# Nanobody variants against a KTSC domain-containing protein

The target, a KTSC domain-containing protein from the Bacteroidota/Chlorobiota group: MRIINSFIKENIKVTIFDFDLKYVIKFEFGSLEQTYKVDKLEFTNHLDLEEKIDQNFIKSVNKRFDRMSKDLSCLYM

The starting nanobody, numbered sequentially along its chain: QLQLVESGGGLVQAGGSMRLSCAASRNIADDHVGWHRQAPGKQRELVAKILEGSTDYADSVKGRFTISRDNTKNTVYLQMNSLKVEDTAVYYCAAFVALELRLYWGQGTQVTVSS

Folding the sequences together gives this model.
């Protein structure tokens, strides 16, 4: 797996990997991660994919992290 | 940085009631908050917890204890009714702060139930 790009948006670390016939997109917030695998053939290039990871998409990822945080708290309580 | 301070503990006769308070140094309305207790020689155990209006209780206290919160005062309460000698313990407030992914503990308050 090869890193194509990495950046931070709204306190989420986004890493894009080149892996065979797929892009792998990892979103990280502390001990929480969300990972998606998408078919390369559905995108012109990685820049095309990155453009689609817009503010609305990040907001959706953050909403899921909020829910994941609350789930995780059940393991600590 | 979150600080939690418990209060309201003390000596009470079996069958009596007591209310514990956990004052937080900032807003904890969205955080998972719980009361734990540790009796001498025993492991710390969860007593009650509250998250998003949902509450859960240890079997040993169901029907006798009630957890609640007042978000205007950043305070979580434990109302303890029908107290038993076996409820004697140090009671700790804990809060898991979702935005930090971190568990915070108070210093504890002693509850002693005499027969």

Every structure and outcome here is a computed prediction, and none comes from measurement.

## F96→L/A98→I/L99→W/L101→V

The starting nanobody is the first reference. Its F96 rests against target L72, S73 and Y76, and its L101 against target F29, G30, L32 and S69. Binder A98 and L99 graze F29, and A98 also brushes S69. Does the F96→L/A98→I/L99→W/L101→V variant retain less affinity than the reference?

Prediction: Yes, far less, and no reliable bound arrangement emerges. Shrinking two hydrophobic contact residues may leave gaps, though the four changes cannot be separated.

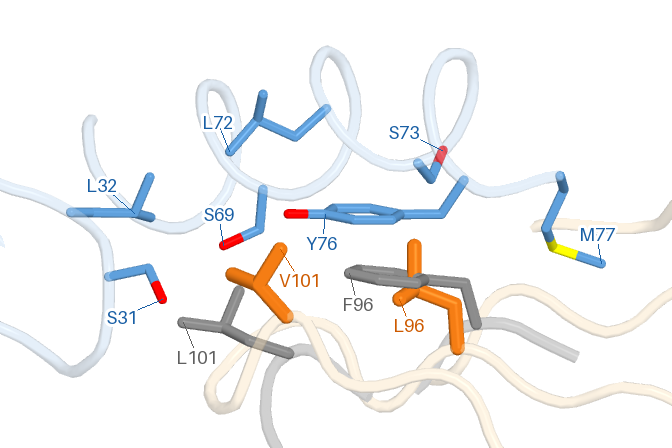
Binder L101→V and F96→L near target L32, S69, L72 and Y76, with old side chains gray, new ones orange and target residues blue. The close-ups each come from a single predicted structure, whose polar contacts are dashed; a bond that most other predictions lack is treated as absent in the text.

## E52→D

Binder E52, in CDR2, forms salt bridges with target R67 and K70 and lies against K70. For binding, is E52→D an upgrade or a downgrade?

Prediction: Neither; a sideways move, so the reference stays. D52 keeps both interactions with K70 but loses R67. The shorter acid apparently serves as well, suggesting that the R67 bridge adds little here.

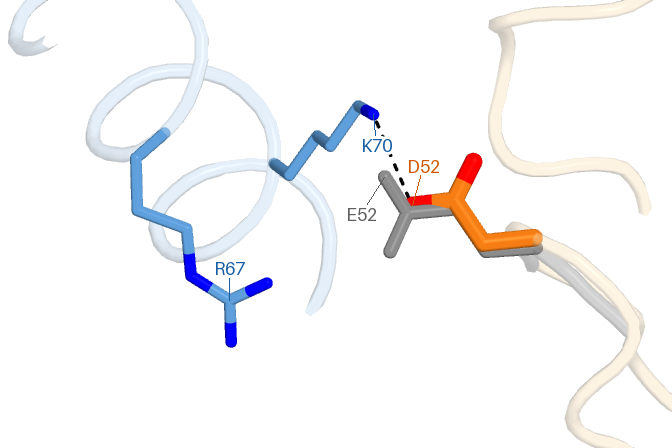
Binder E52→D beside target R67 and K70.

## D30→K/E52→L/F96→E/L103→Y

Binder E52 pairs with target R67 and K70, and F96 lies along the target helix. Binder D30 skims K70, while L103 skims target Y76 and M77. Does D30→K/E52→L/F96→E/L103→Y gain or lose affinity?

Prediction: It loses a great deal, and its placement is uncertain. Likely costs include removing the salt bridges and putting a charge where an aromatic ring covers a partly nonpolar surface.

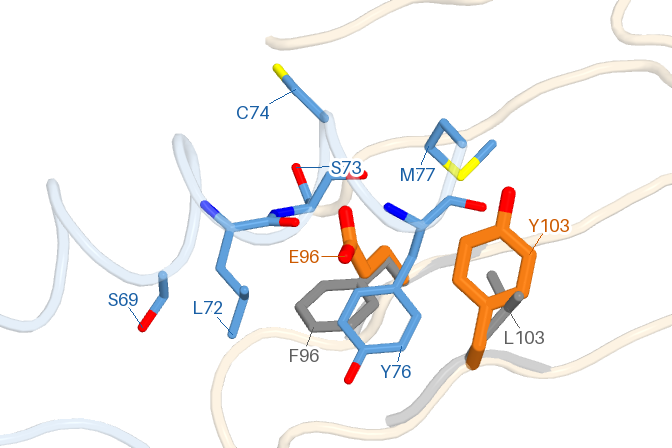
Binder F96→E and L103→Y, laid onto the reference pose, near target L72, S73, Y76 and M77.

## I28→V/H32→L/V33→L/L101→N

In CDR1, H32 hydrogen-bonds to target S73 and touches C74 and M77, V33 grazes M77, and I28 has no lasting contact. Binder L101 meets the patch around target F29 and L32. Does I28→V/H32→L/V33→L/L101→N retain less affinity than the reference?

Prediction: Yes, much less, with no dependable complex. Leucine cannot supply the histidine's hydrogen bond, and polar asparagine probably suits the hydrophobic patch poorly.

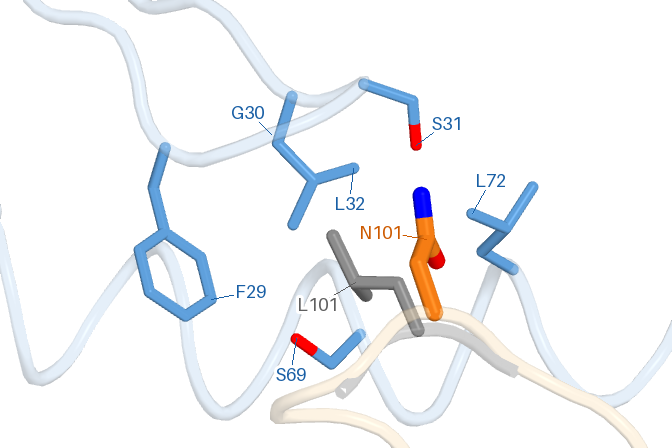
Binder L101→N, overlaid on the reference pose, near target F29, G30, L32 and S69.

## L51→V

Binder L51, in CDR2, leans on target K70. Is L51→V an upgrade or a downgrade for binding?

Prediction: A steep downgrade, leaving no settled binding position. This change stands alone, so position 51 is sensitive in itself. Valine is still hydrophobic, but it is shorter and branches nearer the backbone, so it may miss the lysine's hydrocarbon stem.

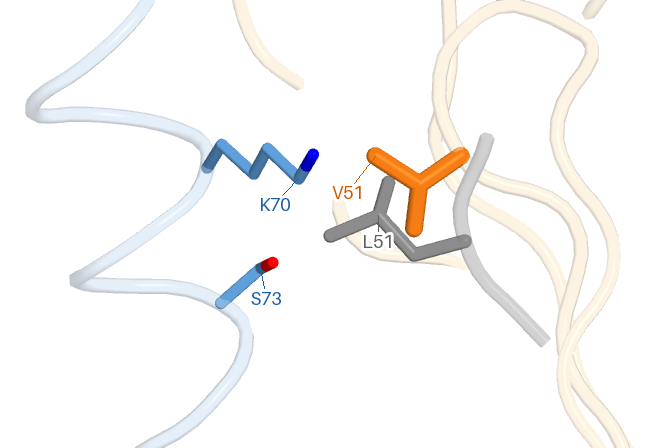
Binder L51→V beside target K70 and S73.

## L51→T/F96→V

Binder L51 contacts target K70, and binder F96 contacts L72, S73 and Y76 farther along the helix. Does L51→T/F96→V gain or lose affinity?

Prediction: It loses heavily, and no new contacts can be trusted. Both replacements are short and branched, which plausibly thins the packing in two places at once.

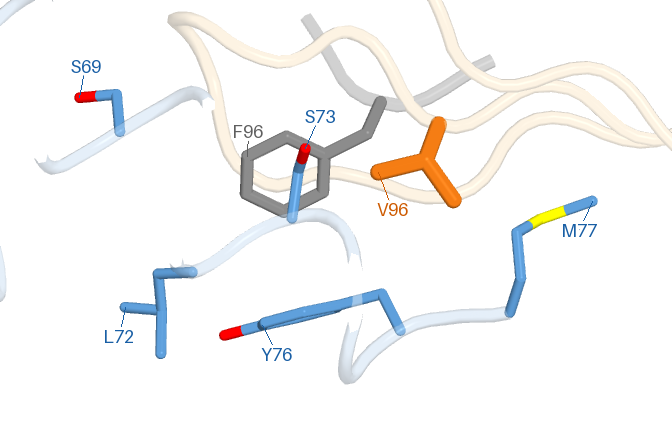
Binder F96→V near target L72, S73 and Y76.

## H32→R/A94→M/F96→Q/L103→M

Binder H32 and F96 both meet target S73 and its neighbours, while binder A94 and L103 lightly touch target M77. Does H32→R/A94→M/F96→Q/L103→M retain less affinity than the reference?

Prediction: Yes, far less, without a convincing bound structure. Two rings give way to flexible polar chains, which may fit the helix less closely, but no single change can be blamed.

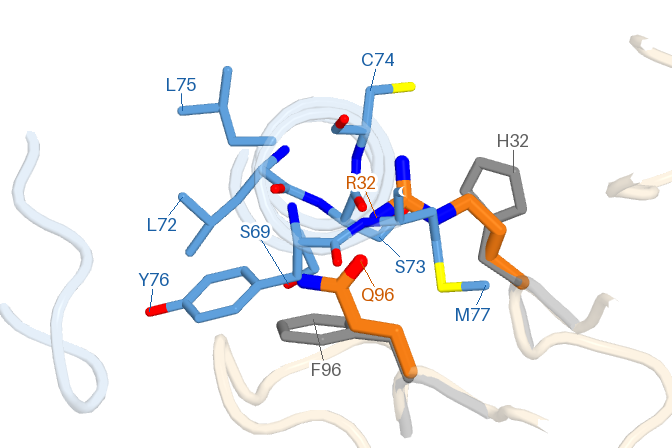
Binder H32→R and F96→Q, placed on the reference pose, near target S73, C74, Y76 and M77.

## G34→E/A94→D

Binder G34 in CDR1 and A94 in CDR3 make only glancing contact with target M77. For binding, is G34→E/A94→D an upgrade or a downgrade?

Prediction: A large downgrade, with the docking unresolved. The small originals may leave room for the methionine, whereas two acids would add bulk and charge beside it. They could also disturb the nanobody's own fold.

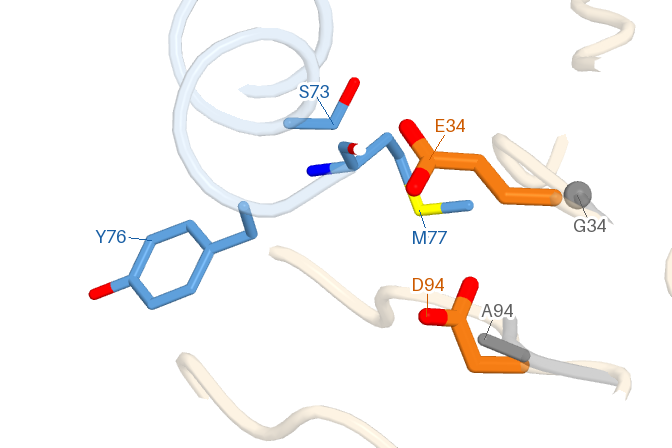
Binder G34→E and A94→D, laid onto the reference pose, near target S73, Y76 and M77.

## L51→Y/F96→N

Binder L51 sits against target K70, and binder F96 covers target L72, S73 and Y76. Does L51→Y/F96→N gain or lose affinity?

Prediction: It loses by a wide margin and cannot be placed reliably. Asparagine lacks the ring's broad nonpolar face, and tyrosine may fit poorly at 51; either could be responsible.

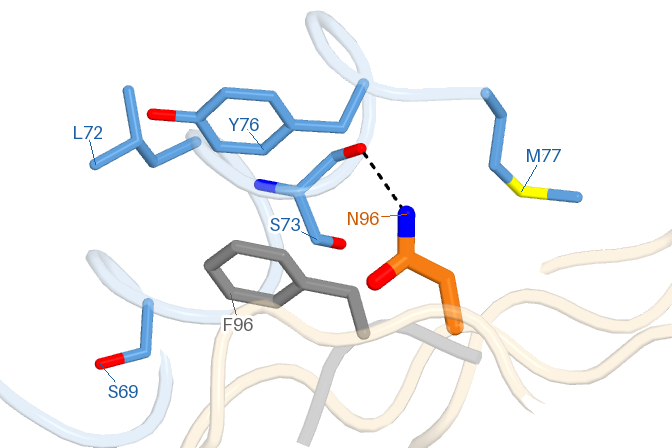
Binder F96→N near target L72, S73 and Y76.

## H32→A/L51→V/E52→G/L101→N

Binder H32 bonds to target S73, binder L51 and E52 engage target K70, and binder L101 lies against target F29 and L32. Does H32→A/L51→V/E52→G/L101→N retain less affinity than the reference?

Prediction: Yes, much less, and no clear interface remains. Contact residues in all three loops shrink or turn polar. L51→V is already damaging alone and might be enough to explain this.

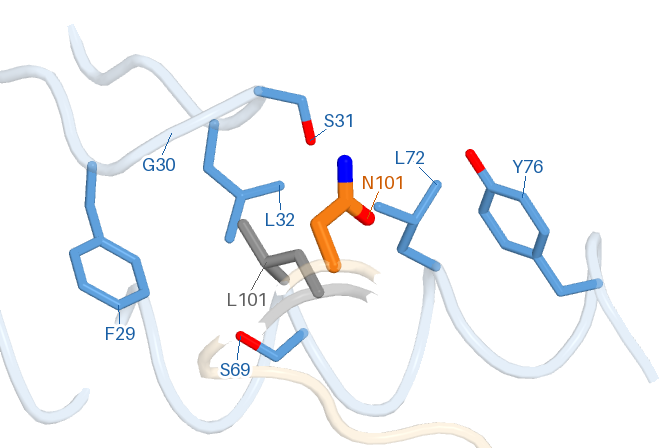
Binder L101→N, overlaid on the reference pose, beside target F29, G30, L32 and S69.

## F96→W

Binder F96, in CDR3, presses against target L72, S73 and Y76. For binding, is F96→W an upgrade or a downgrade?

Prediction: An upgrade, and this variant becomes the reference. W96 keeps those contacts and hydrogen-bonds to both the side chain and backbone of target S69. Tryptophan probably suits this partly polar site because it combines a broad aromatic face with an NH donor.

Elsewhere, the backbone of binder A98 bonds to S69 and binder L103 settles against target M77. Binder H32 stops packing against target C74, as does binder E52 against K70.

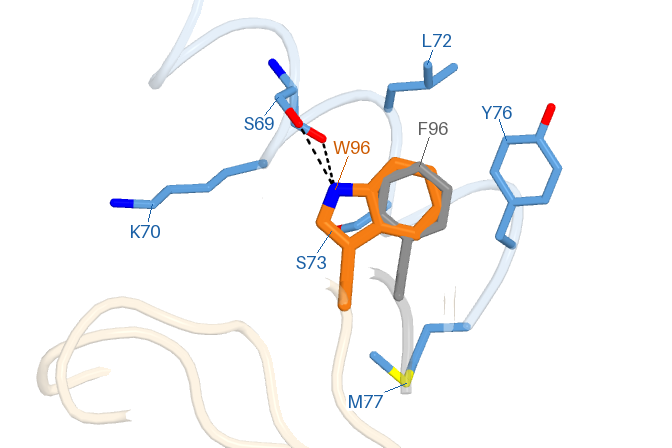
Binder F96→W among target S69, L72, S73 and Y76.

## G34→W/W96→M

Binder G34 brushes target M77, while binder W96 bonds to target S69 and covers L72, S73 and Y76. Does G34→W/W96→M gain or lose affinity?

Prediction: It loses sharply, with no credible bound arrangement. Methionine is hydrophobic but offers neither the flat ring nor its donor, and tryptophan may be too bulky for the glycine's place.

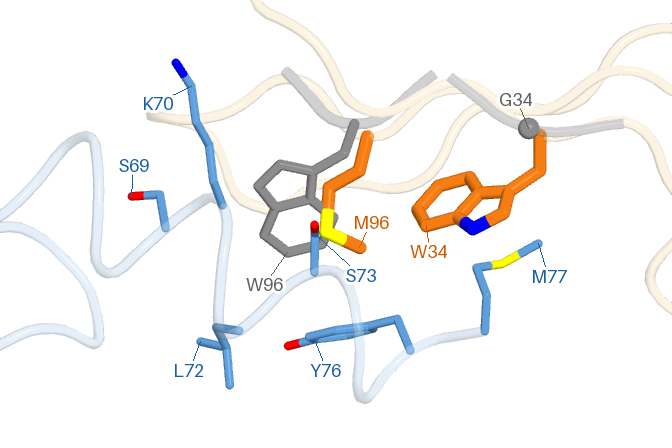
Binder W96→M and G34→W near target S69, S73, Y76 and M77.

## H32→N/W96→F/V97→I/L99→R

Binder H32 bonds to target S73 and touches M77, and binder W96 bonds to target S69. Binder V97 has no persistent contact, and L99 grazes target F29. Does H32→N/W96→F/V97→I/L99→R retain less affinity than the reference?

Prediction: Yes, it retains less, so the reference stays. N32 preserves the S73 bond, I97 makes no steady contact and R99 only skims F29. F96 lies against S73, Y76 and M77 without bonding to S69. Losing those bonds is a plausible cause, although the other changes may contribute.

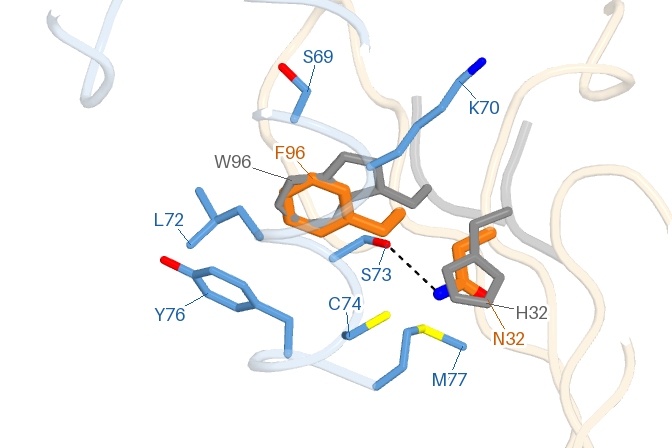
Binder W96→F and H32→N near target S69, S73, Y76 and M77.

## D30→Q/E52→Q/A98→I/L99→R

The backbones of binder D30 and A98 hydrogen-bond to target K70 and S69, respectively. Binder E52 pairs with target R67 and K70, and binder L99 brushes target F29. For binding, is D30→Q/E52→Q/A98→I/L99→R an upgrade or a downgrade?

Prediction: An upgrade, and all four changes join W96 in the reference. I98 keeps the backbone bond and adds packing against target D66, S69 and K70, while R99 forms a salt bridge with D66. Binder W96 replaces L103 against target M77.

Meanwhile, Q30 has no steady contact and Q52 gives up the salt bridges. The added hydrophobic surface and charge pairing in CDR3 seem to outweigh these losses, though no change is tested alone.

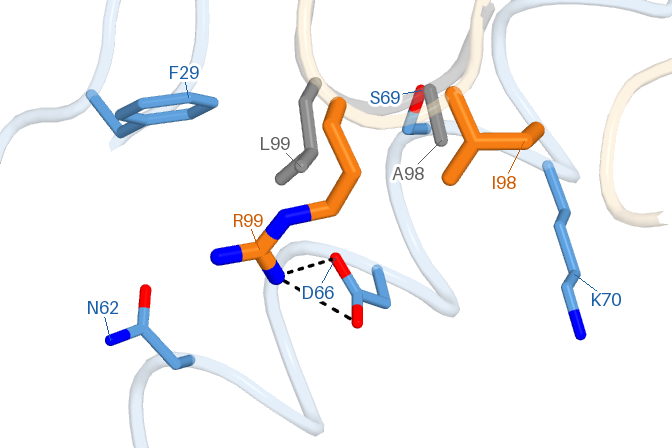
Binder A98→I and L99→R near target F29, D66, S69 and K70.

## W96→P

Binder W96 now bonds to target S69 and spans L72, S73, Y76 and M77. Does W96→P gain or lose affinity?

Prediction: It loses a great deal, and the complex becomes uncertain. Proline has neither the aromatic surface nor the donor, and its constrained backbone may also distort CDR3.

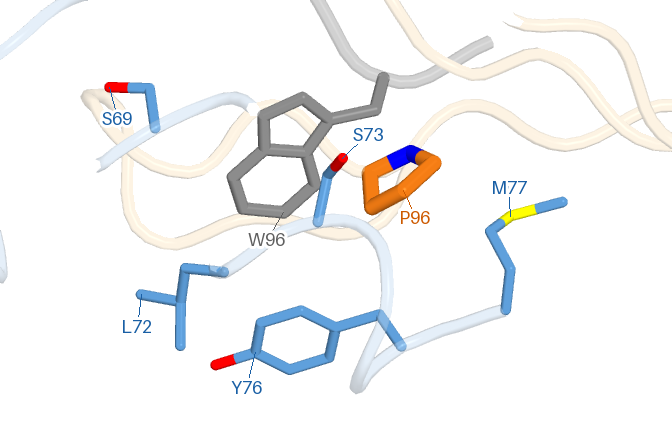
Binder W96→P beside target S69, L72, S73, Y76 and M77.

## L101→W

Binder L101, in CDR3, nestles among target F29, G30, L32 and S69, where strands and a loop meet the helix. Does L101→W retain less affinity than the reference?

Prediction: Yes, far less, with no trustworthy placement. Tryptophan is probably too large here. Variants carrying valine or asparagine also fare badly, albeit alongside other changes, which suggests a site matched to leucine's size and nonpolar character.

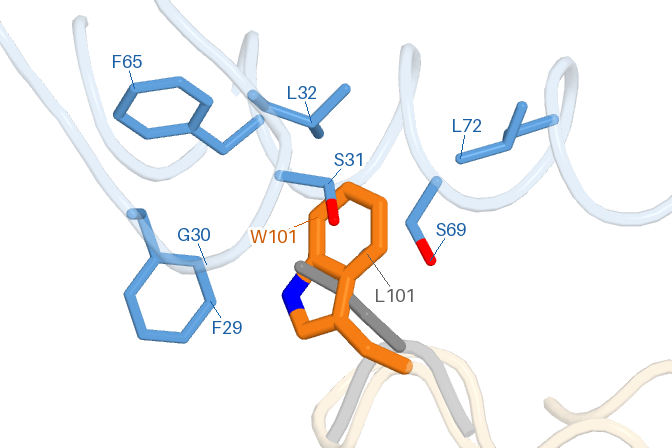
Binder L101→W among target F29, G30, L32, F65 and S69.

## H32→M/W96→L

Binder H32 and W96 hydrogen-bond to target S73 and S69, respectively, and both touch M77. For binding, is H32→M/W96→L an upgrade or a downgrade?

Prediction: A severe downgrade, without a well-defined interface. Neither new side chain can reproduce those serine bonds, so hydrophobicity alone appears insufficient along this face of the helix.

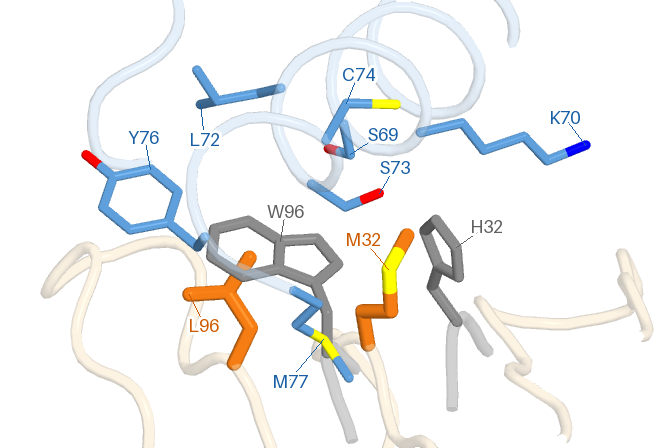
Binder W96→L and H32→M near target S69, S73, Y76 and M77.

## Q52→W/W96→S

Binder Q52 only skims target K70, whereas binder W96 lies along the target from S69 to M77. Does Q52→W/W96→S gain or lose affinity?

Prediction: It loses heavily, and its bound position is unclear. Serine can hydrogen-bond but is probably too small to replace the ring, and a tryptophan in CDR2 does not compensate.

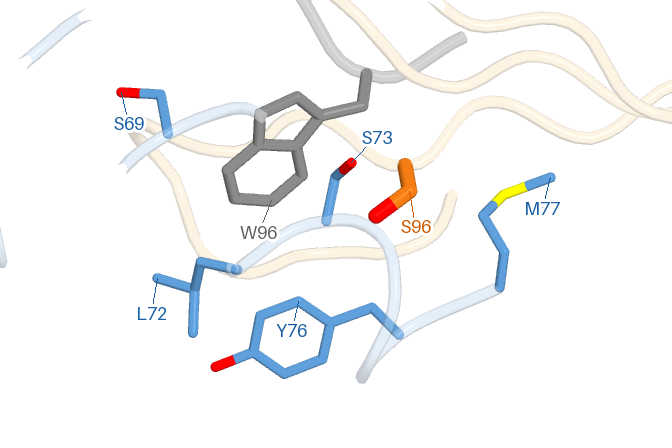
Binder W96→S near target S69, L72, S73 and Y76.

## Q52→E/I98→V

Binder Q52 grazes target K70. Binder I98 rests against target D66, S69 and K70, with its backbone bonded to S69. Does Q52→E/I98→V retain less affinity than the reference?

Prediction: No, it holds more, and both changes are kept. E52 regains the salt bridges with target R67 and K70, while V98 keeps the backbone bond and the packing against D66 and K70. Binder R99 adds a hydrogen bond to target N62, and W96 no longer rests against M77. Restored charge pairing is a likely contributor, but its share cannot be separated from valine's.

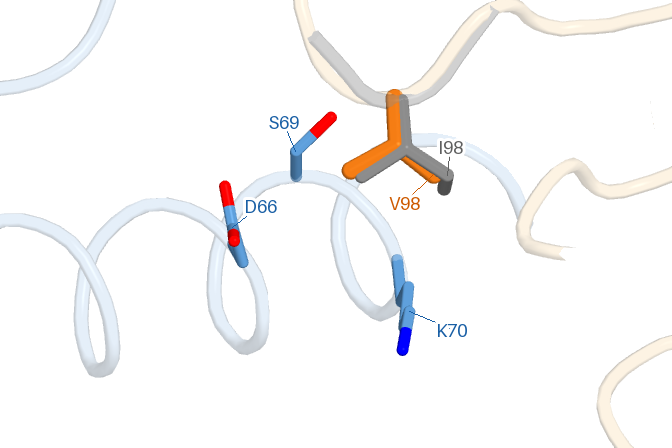
Binder I98→V beside target D66, S69 and K70.

## F96→W/D30→Q/A98→V/L99→R

Which design ranks highest overall? It is this last reference, which differs from the start by these four changes and is predicted to bind far better.

Its sequence: QLQLVESGGGLVQAGGSMRLSCAASRNIAQDHVGWHRQAPGKQRELVAKILEGSTDYADSVKGRFTISRDNTKNTVYLQMNSLKVEDTAVYYCAAWVVRELRLYWGQGTQVTVSS

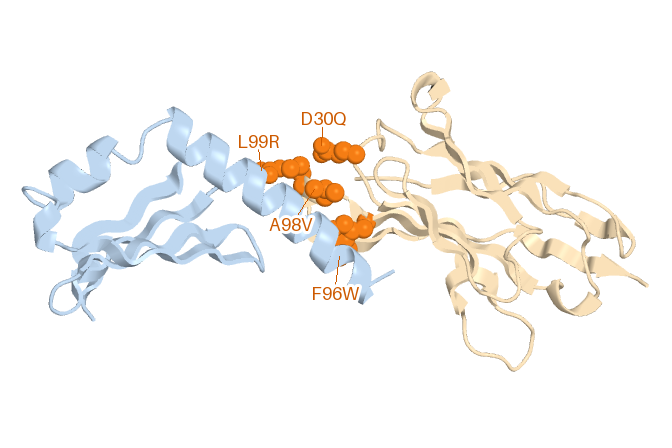
The whole final complex, with the target pale blue, the binder pale orange and side chains that differ from the start as orange spheres.

## What does this target want from a binder?

The predictions favor close packing along the target helix, combined with hydrogen bonds to its serines. The clearest preference is tryptophan at binder position 96, covering target L72, S73 and Y76 while bonding to S69. Leucine is favored at 101, against target F29 and L32, and at 51, against target K70. Binder H32 supplies a polar partner for target S73 and joins binder K49 against target M77.

The best modelled design also matches charges, with an acid at 52 facing target R67 and K70, and arginine at 99 facing target D66. A branched hydrophobic residue at 98 packs against D66 and K70. Support for 98 and 99 comes only from combined changes, and binder Q30 has no evident role.

The predictions disfavor valine at 51, tryptophan at 101 and proline at 96, each tested alone. Combined changes also warn against other nonaromatic residues at 96, smaller or polar ones at 101, nonpolar ones at 32, and bulk or charge at 34 and 94.